Minibinder edits against a Vogesella universal stress protein

Target, universal stress protein from Vogesella: MYQHLTVALDGSHNARPALIEAVRLAAASKARLSLVHVVSLHDFAIESVGLLDSGALQAEARGRGQAILDEAADYAQKMGVAQPDCFLLEAPEGGSSMTQALVDCATQVASDLLVIGTHGHRGWRHLLMGSFAEEIMRKTTLPLLVVRNPEDDDNPLPSIG

Starting minibinder: MSEAEWYRRALEDFARAQREWLEALRRGEPLEDYRRAGRELAALLSDAPPGVPPLYFFLPPPR

A model of the two together, with the target as the first chain:
């Protein structure tokens, strides 16, 4: 029986199904739950055109990441997971450094099941498993539960020409 | 069955699939058992209550 689940949260709409299912699994089995958010300063800077100071960008990125974790922890507690652990991680380059940070954290806390959501970005929607999940599987022996966001099938064209 | 009971059984079934896969690896069987366990688990999850999203369970190879 799994005793410690780790769920990755990216703050997007796609990560919310993963959180919901991980919380329901942990609550039903009385397993520990670790909530993880990985901040990519590179990706955040692209979205934050009004911030020119790198220190301000880093502080804003961490602030948003902490808010994601706080909201998720509150939800988990309301659903019967009394003491979720929260981890705010940084992966400055994004990409494979994000999956490495996630795997390292899950290993350090001795998690026995890793839970992730589907990515809502355009590059993933044509893959059943996603390159993110495949990359994680190359980096860890932990079992991986992928929670599909139903809206990925119903929202195929986020890019408008 | 209740939603809570379904989630408890799902986690038990995930754990059983992992045990069967690890046992097959110890016997030196090819990755066929991994693919079979994946298909069996997918069939189990198809009986999930309405509102449970599609779930995919992956067992990375050791190393």
């Amino acid at each position: 029986m799994y005793q410690h689940l780790t769920v990755a949260l990216d703050g997007s709409h796609n990560a919310r199904p993963a959180l919901i299912e991980a919380v329901r699994l942990a609550a039903a089995s009385k397993a520990r739950l670790s909530l993880v958010h990985v901040v990519s300063l590179h990706d955040f800077a692209i979205e934050s055109v009004g911030l020119l100071d790198s220190g301000a960008l880093q502080a804003e990125a961490r602030g948003r990441g902490q808010a994601i974790l706080d909201e998720a922890a509150d939800y988990a507690q309301k659903m019967g997971v009394a003491q979720p652990d929260c981890f705010l991680l940084e992966a400055p380059e994004g990409g494979s450094s994000m999956t490495q940070a996630l795997v390292d954290c899950a290993t350090q806390v001795a998690s026995d099941l890793l839970v992730i959501g589907t990515h809502g970005h355009r590059g993933w929607r044509h893959l059943l498993m996603g390159s993110f999940a495949e990359e994680i599987m190359r980096k860890t022996t932990l079992p991986l539960l992928v929670v599909r966001n139903p809206e990925d099938d119903d929202n195929p064209l986020p890019s408008i020409g | 069955m209740s939603e809570a009971e379904w989630y408890r059984r799902a986690l038990e079934d995930f754990a059983r699939a992992q045990r069967e896969w690890l046992e097959a690896l110890r016997r030196g069987e090819p990755l066929e058992d991994y693919r079979r366990a994946g298909r069996e688990l997918a069939a189990l999850l198809s009986d999930a209550p309405p509102g449970v999203p599609p779930l995919y369970f992956f067992l990375p190879p050791p190393r």

Nothing here was measured: all structures and binding outcomes are computer predictions.

1. Against the starting design, the Tyr56Arg and Pro60Asp mutant ranked far lower for predicted binding and could not be placed reliably. The binder's strand residue Tyr56 had made a backbone hydrogen bond with target Val146 and lain against target Arg148, which might repel another arginine. Its loop residue Pro60 had nestled among target Met137, Thr140, Thr141 and Leu142, probably a poor home for a charge.

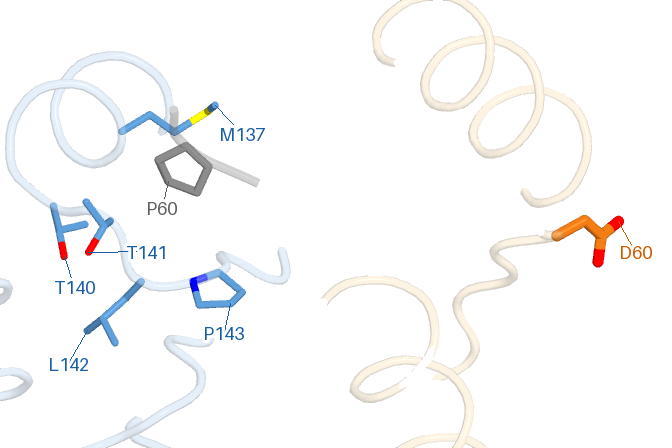
Pro60Asp overlaid on the earlier pose near target Met137 and Thr140 to Pro143, with the old side chain gray, the new one orange and target residues blue. These views use one predicted model apiece and draw its polar contacts as dashes; some don't hold up in repeat predictions, and the text doesn't count them.

2. The outcome of Tyr34His, Leu55Phe and Phe57Met was a large predicted loss, with no dependable binding mode. In the binder's strand, Leu55 had touched target Val147, and Phe57 target Pro143 and Leu145. Reshaping both may have spoiled a close hydrophobic fit. Tyr34, in the second helix, had no lasting contact.

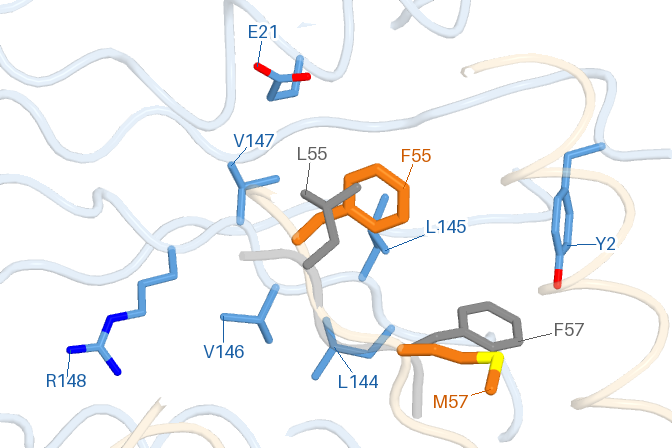
Phe57Met and Leu55Phe by target Tyr2, Glu21 and Leu144 to Arg148.

3. Together, Ala15Gly, Phe58Trp and Leu59Glu severely compromised predicted affinity and left the pose uncertain. Glycine may have loosened the first helix where it met target Tyr2. Tryptophan may have crowded the strand's contact with target Met129, Met137 and Val146, while glutamate replaced a nonpolar loop contact with target Pro143.

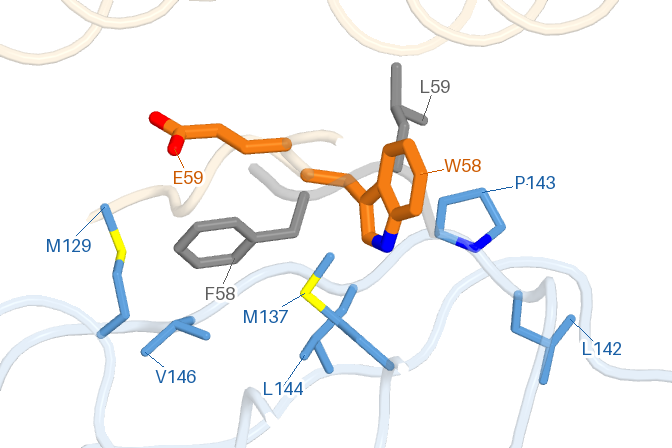
Phe58Trp and Leu59Glu overlaid on the earlier pose near target Met129, Met137, Pro143 and Val146.

4. With Ala15Ser and Gln18Met, modelled binding was much weaker, and no trustworthy complex emerged. Both first-helix positions had faced target Tyr2, and Gln18 had hydrogen-bonded to it while touching target Pro143. Methionine is a poor substitute in that bond, though the serine may also have contributed.

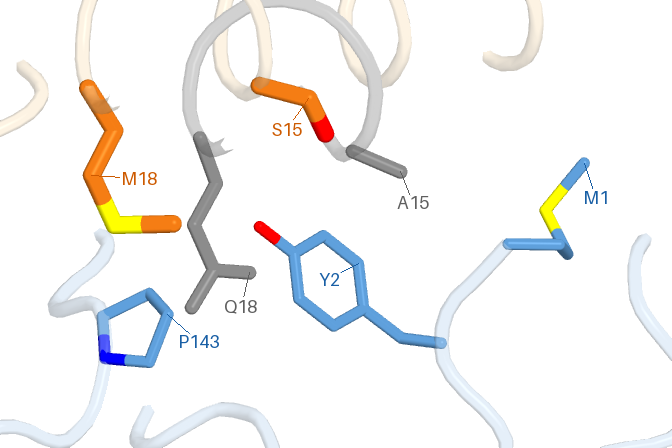
Gln18Met and Ala15Ser by target Met1, Tyr2 and Pro143.

5. The mutant combining Gln18Met and Phe57Met was predicted to bind far less tightly than the starting design, again without a reliable pose. It gave up both the amide that bonded to target Tyr2 and the ring against target Pro143 and Leu145. Each edit had appeared in an earlier setback, but never alone.

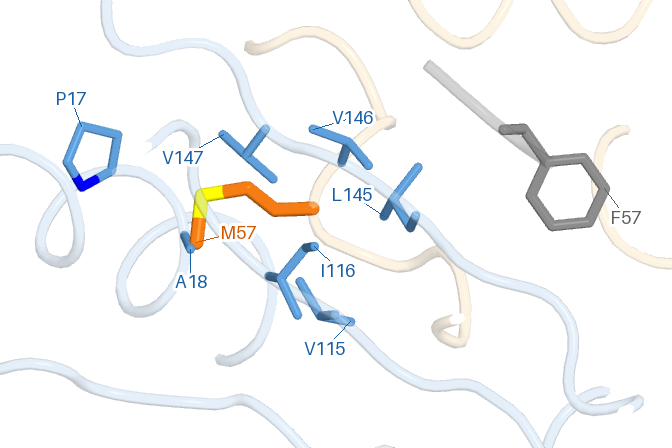
Phe57Met overlaid on the earlier pose near target Pro17, Ala18 and Leu145 to Val147.

6. Glu12Asp, Leu59Glu and Pro60Glu made a much weaker predicted hit, with no settled placement. The first edit shortened a helix side chain that had touched target Met1. The others put adjacent charges where the binder's loop had covered target Met137 and Thr140 to Pro143, a largely nonpolar patch unlikely to repay their loss of surrounding water.

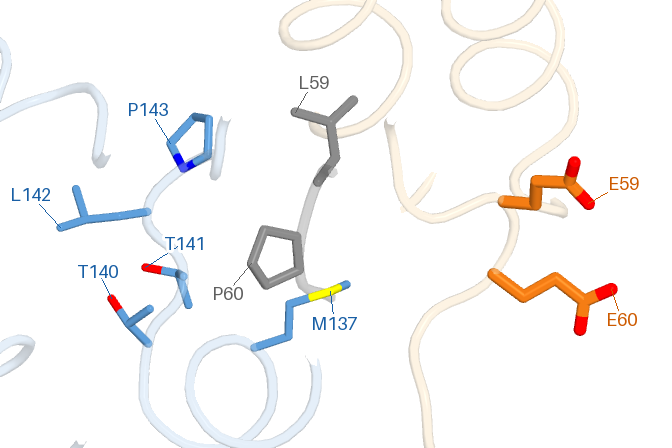
Pro60Glu and Leu59Glu overlaid on the earlier pose near target Met137 and Thr140 to Pro143.

7. Against the starting design, the Ala4Glu and Asp13Met mutant ranked higher for predicted binding and became the current lead. In the first helix, Ala4 had only grazed target Ala28, whereas the longer glutamate rested against it. Position 13 had no lasting contact either way, and the binder's Tyr7 lost its hydrogen bond to target Arg24. The extra reach may have helped, but neither edit was tried separately.

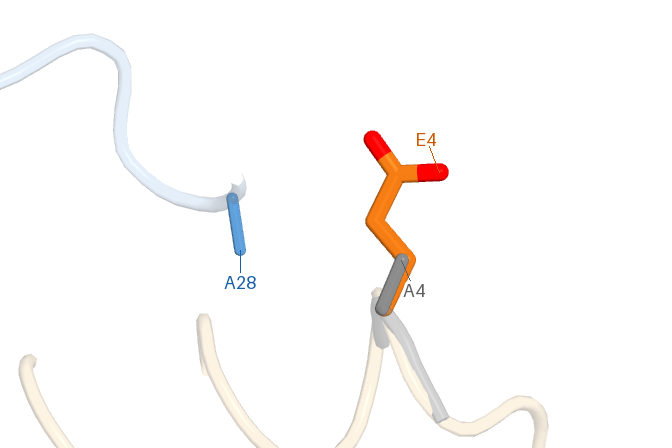
Ala4Glu beside target Ala28.

8. The outcome of Gln18His and Tyr34Thr was essentially no change in predicted binding, so neither was kept. Histidine, also a hydrogen bonder, reproduced glutamine's bond to target Tyr2 and its contacts with that residue and target Pro143. Position 34 stayed off the interface.

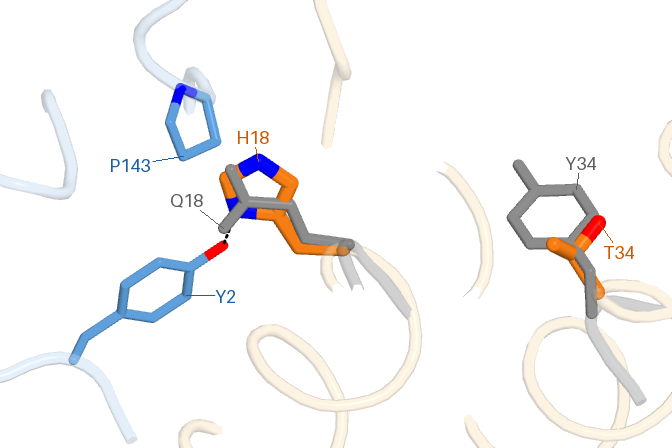
Gln18His and Tyr34Thr, with target Tyr2 and Pro143.

9. Introduced together, Ala10Val, Gln18His and Tyr34Thr improved predicted affinity, and all three entered the current lead. Only Ala10Val distinguished this from the previous mutant, so it appears responsible in this background. Yet the first-helix valine made no lasting target contact, where alanine had brushed target Leu25, suggesting an indirect effect. His18 kept the hydrogen bond. The binder's Leu55 gained target Glu21 and Leu145, its Phe14 shifted from target Leu145 to Pro143, and its Phe57 let go of the latter.

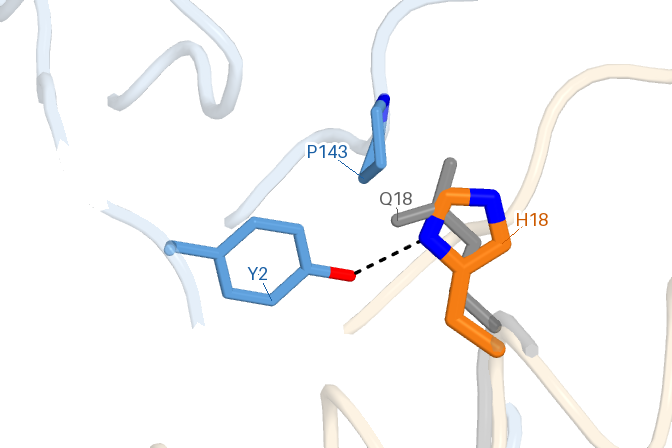
Gln18His beside target Tyr2 and Pro143.

10. With Trp21Phe and Tyr56Phe, modelled binding was roughly preserved, and the current lead stood. Phe56 retained the backbone bond to target Val146 and the contact with target Arg148, and also reached target Leu128, so the tyrosine hydroxyl seemed dispensable. The binder's position 21, in the first helix, had no lasting contact with either ring.

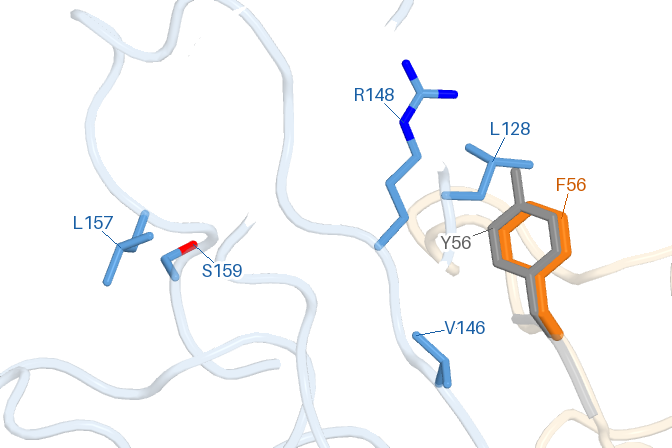
Tyr56Phe by target Leu128, Val146 and Arg148.

11. The Val52Met and Pro53Glu mutant was predicted to bind far less tightly than the current lead, and its placement was unreliable. In the loop before the binder's strand, Val52 had skimmed target Glu21, while Pro53 sat against target Glu21 and Val147. Swapping proline for glutamate could both loosen the loop and bring like charges together.

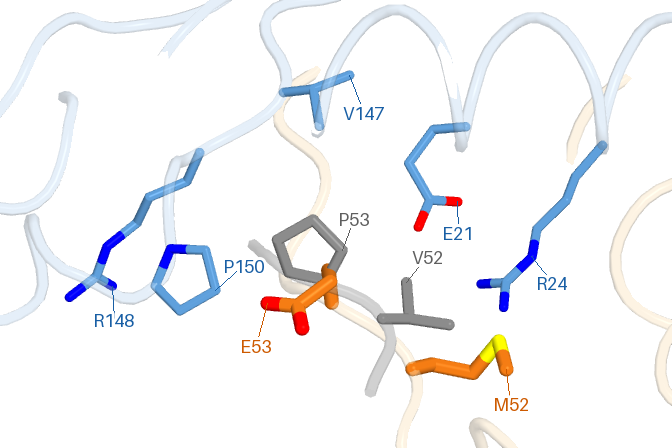
Pro53Glu and Val52Met by target Glu21, Arg24, Val147 and Pro150.

12. His18Gln and Ala37Arg gave a predicted hit comparable to the current lead and were not kept. The restored glutamine made the same bond to target Tyr2 and contact with target Pro143, again suggesting the two side chains are interchangeable. Position 37, in the second helix, did not engage the target.

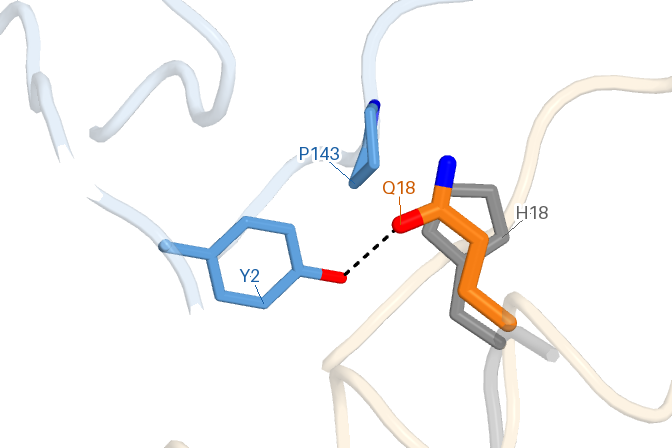
His18Gln beside target Tyr2 and Pro143.

13. The Arg8Leu and Tyr56Phe mutant ranked about level with the current lead for predicted binding and was set aside. In the first helix, Leu8 settled against target Ala28 and Ser29, which arginine had only grazed, and Phe56 preserved tyrosine's contacts. The added packing brought no evident net benefit.

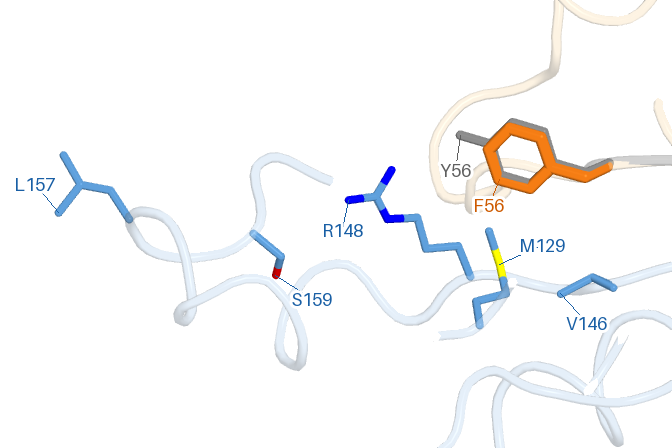
Tyr56Phe by target Met129, Val146 and Arg148.

14. The outcome of Glu3Asp and Phe14Arg, both in the first helix, was a large predicted loss. The shorter aspartate gave up the salt bridge to target Arg24. Arg14 still touched target Tyr2 but lost target Pro143, probably because a flexible, charged chain replaces a hydrophobic ring poorly. Either change could account for the drop.

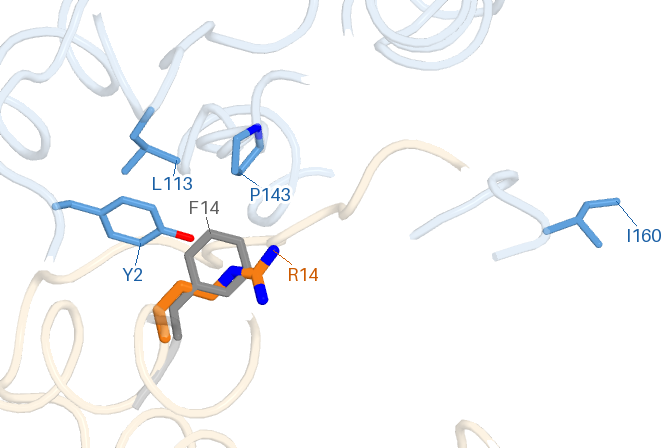
Phe14Arg by target Tyr2, Leu113 and Pro143.

15. Introduced together, Trp21Tyr and Ala37Arg improved predicted affinity and were carried into the current lead. Neither helix position had a lasting target contact before or after. Elsewhere, the binder's Pro60 took over target Pro143 from its Leu59 and left target Met137, but a similar shuffle had brought no gain in mutant 13. The contacts do not explain the improvement.

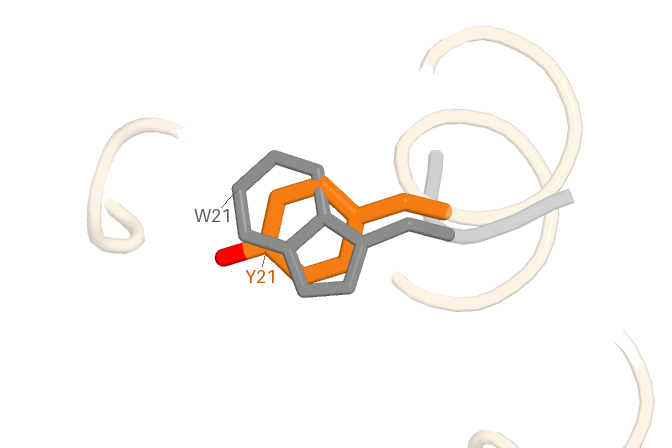
Trp21Tyr, with no target residue close enough to draw.

16. With Tyr56Trp and Phe57Ala, modelled binding was much weaker and the pose was in doubt. Alanine removed the ring that had covered target Leu145, probably leaving a gap. The bulkier tryptophan may also have strained the strand's pairing with target Val146 and its contact with target Arg148.

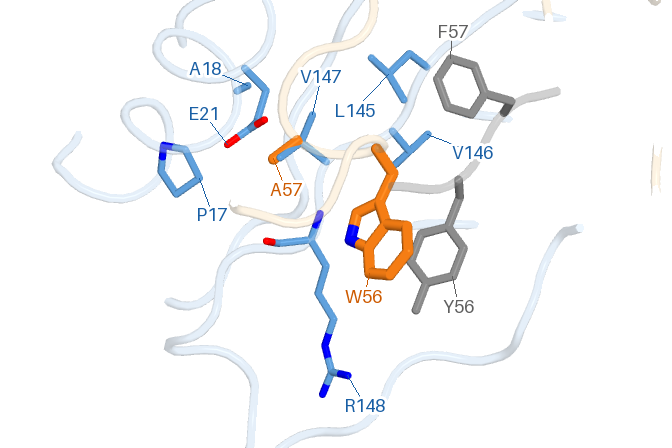
Tyr56Trp and Phe57Ala overlaid on the earlier pose near target Glu21 and Leu145 to Arg148.

17. The His18Phe and Arg63Ser mutant was predicted to bind less tightly than the current lead. Phe18 still met target Pro143 but lost target Tyr2, hydrogen bond included. At the binder's C terminus, Arg63 had hydrogen-bonded to the backbone of target Met137 and Thr140, whereas the short serine merely brushed target Thr141. Both edits removed polar anchors, so their effects cannot be separated.

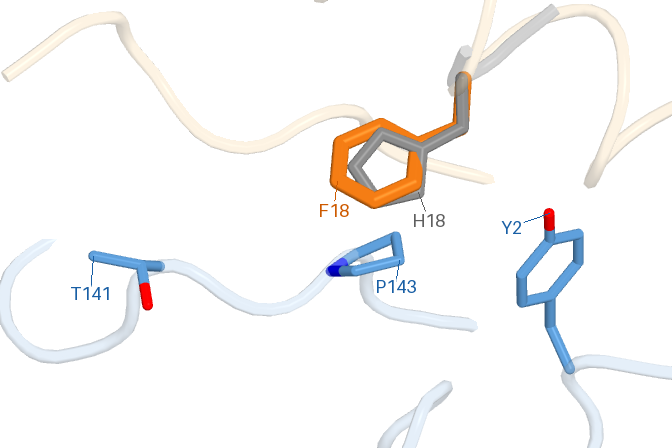
His18Phe by target Tyr2, Thr141 and Pro143.

18. Glu12Lys and Phe14His, both in the first helix, made a far weaker predicted hit. Lys12 still touched target Met1. His14 gained a hydrogen bond to target Tyr2 but lost target Pro143, while the binder's His18 lost its own bond to that tyrosine. The histidines may have competed for one partner, though the charge reversal could also matter.

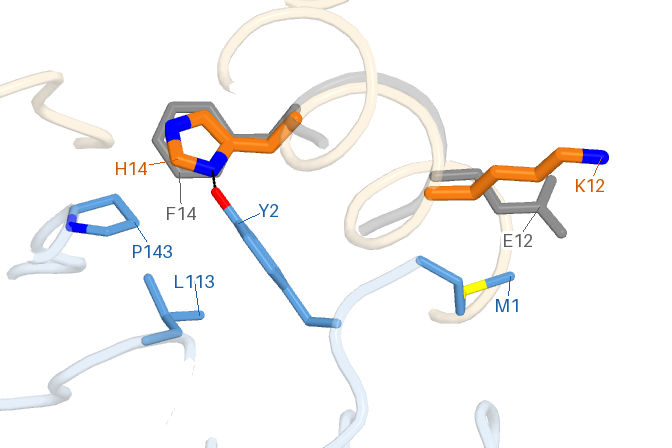
Phe14His and Glu12Lys by target Met1, Tyr2, Leu113 and Pro143.

The best design overall was mutant 15, carrying Ala4Glu, Ala10Val, Asp13Met, Gln18His, Trp21Tyr, Tyr34Thr and Ala37Arg. It ranked far above the start for predicted binding, with a confidently modelled interface.

Final sequence: MSEEEWYRRVLEMFARAHREYLEALRRGEPLEDTRRRGRELAALLSDAPPGVPPLYFFLPPPR

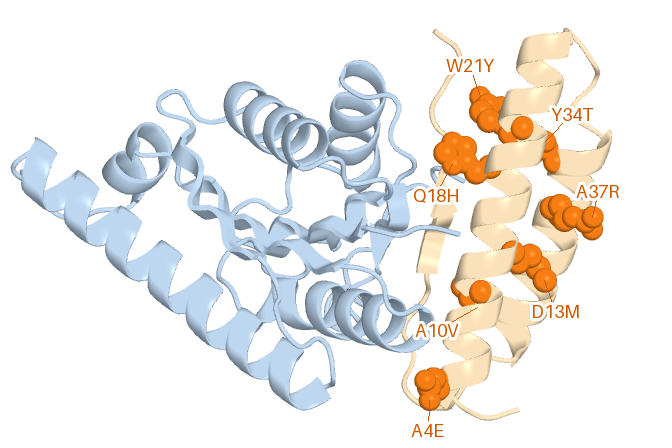
The final complex, with the target pale blue, the binder pale orange and side chains that differ from the start as orange spheres.

For this target, the predictions favor a binder strand whose backbone pairs with target Leu144, Val146 and Arg148 through positions 58, 56 and 54. They favor hydrophobic side chains along it: Leu55 and Phe57 over target Leu145, Phe58 against target Met137 and Val146, and tyrosine or phenylalanine at 56. Prolines at 53 and 60 flank the strand, and Arg63 reaches the target's backbone.

On the first helix, they favor Glu3 for the salt bridge to target Arg24, Tyr7 and Leu11 against target Leu25, Phe14 against target Tyr2 and Pro143, and histidine or glutamine at 18 to hydrogen-bond with that tyrosine. Positions with little target contact are worth varying too, as Ala10Val showed.

The predictions argue against acidic residues at 53, 59 and 60, polar replacements for Phe14, nonpolar residues at 18 and loss of the ring at 57. Those edits always came with others, so each warning remains an inference.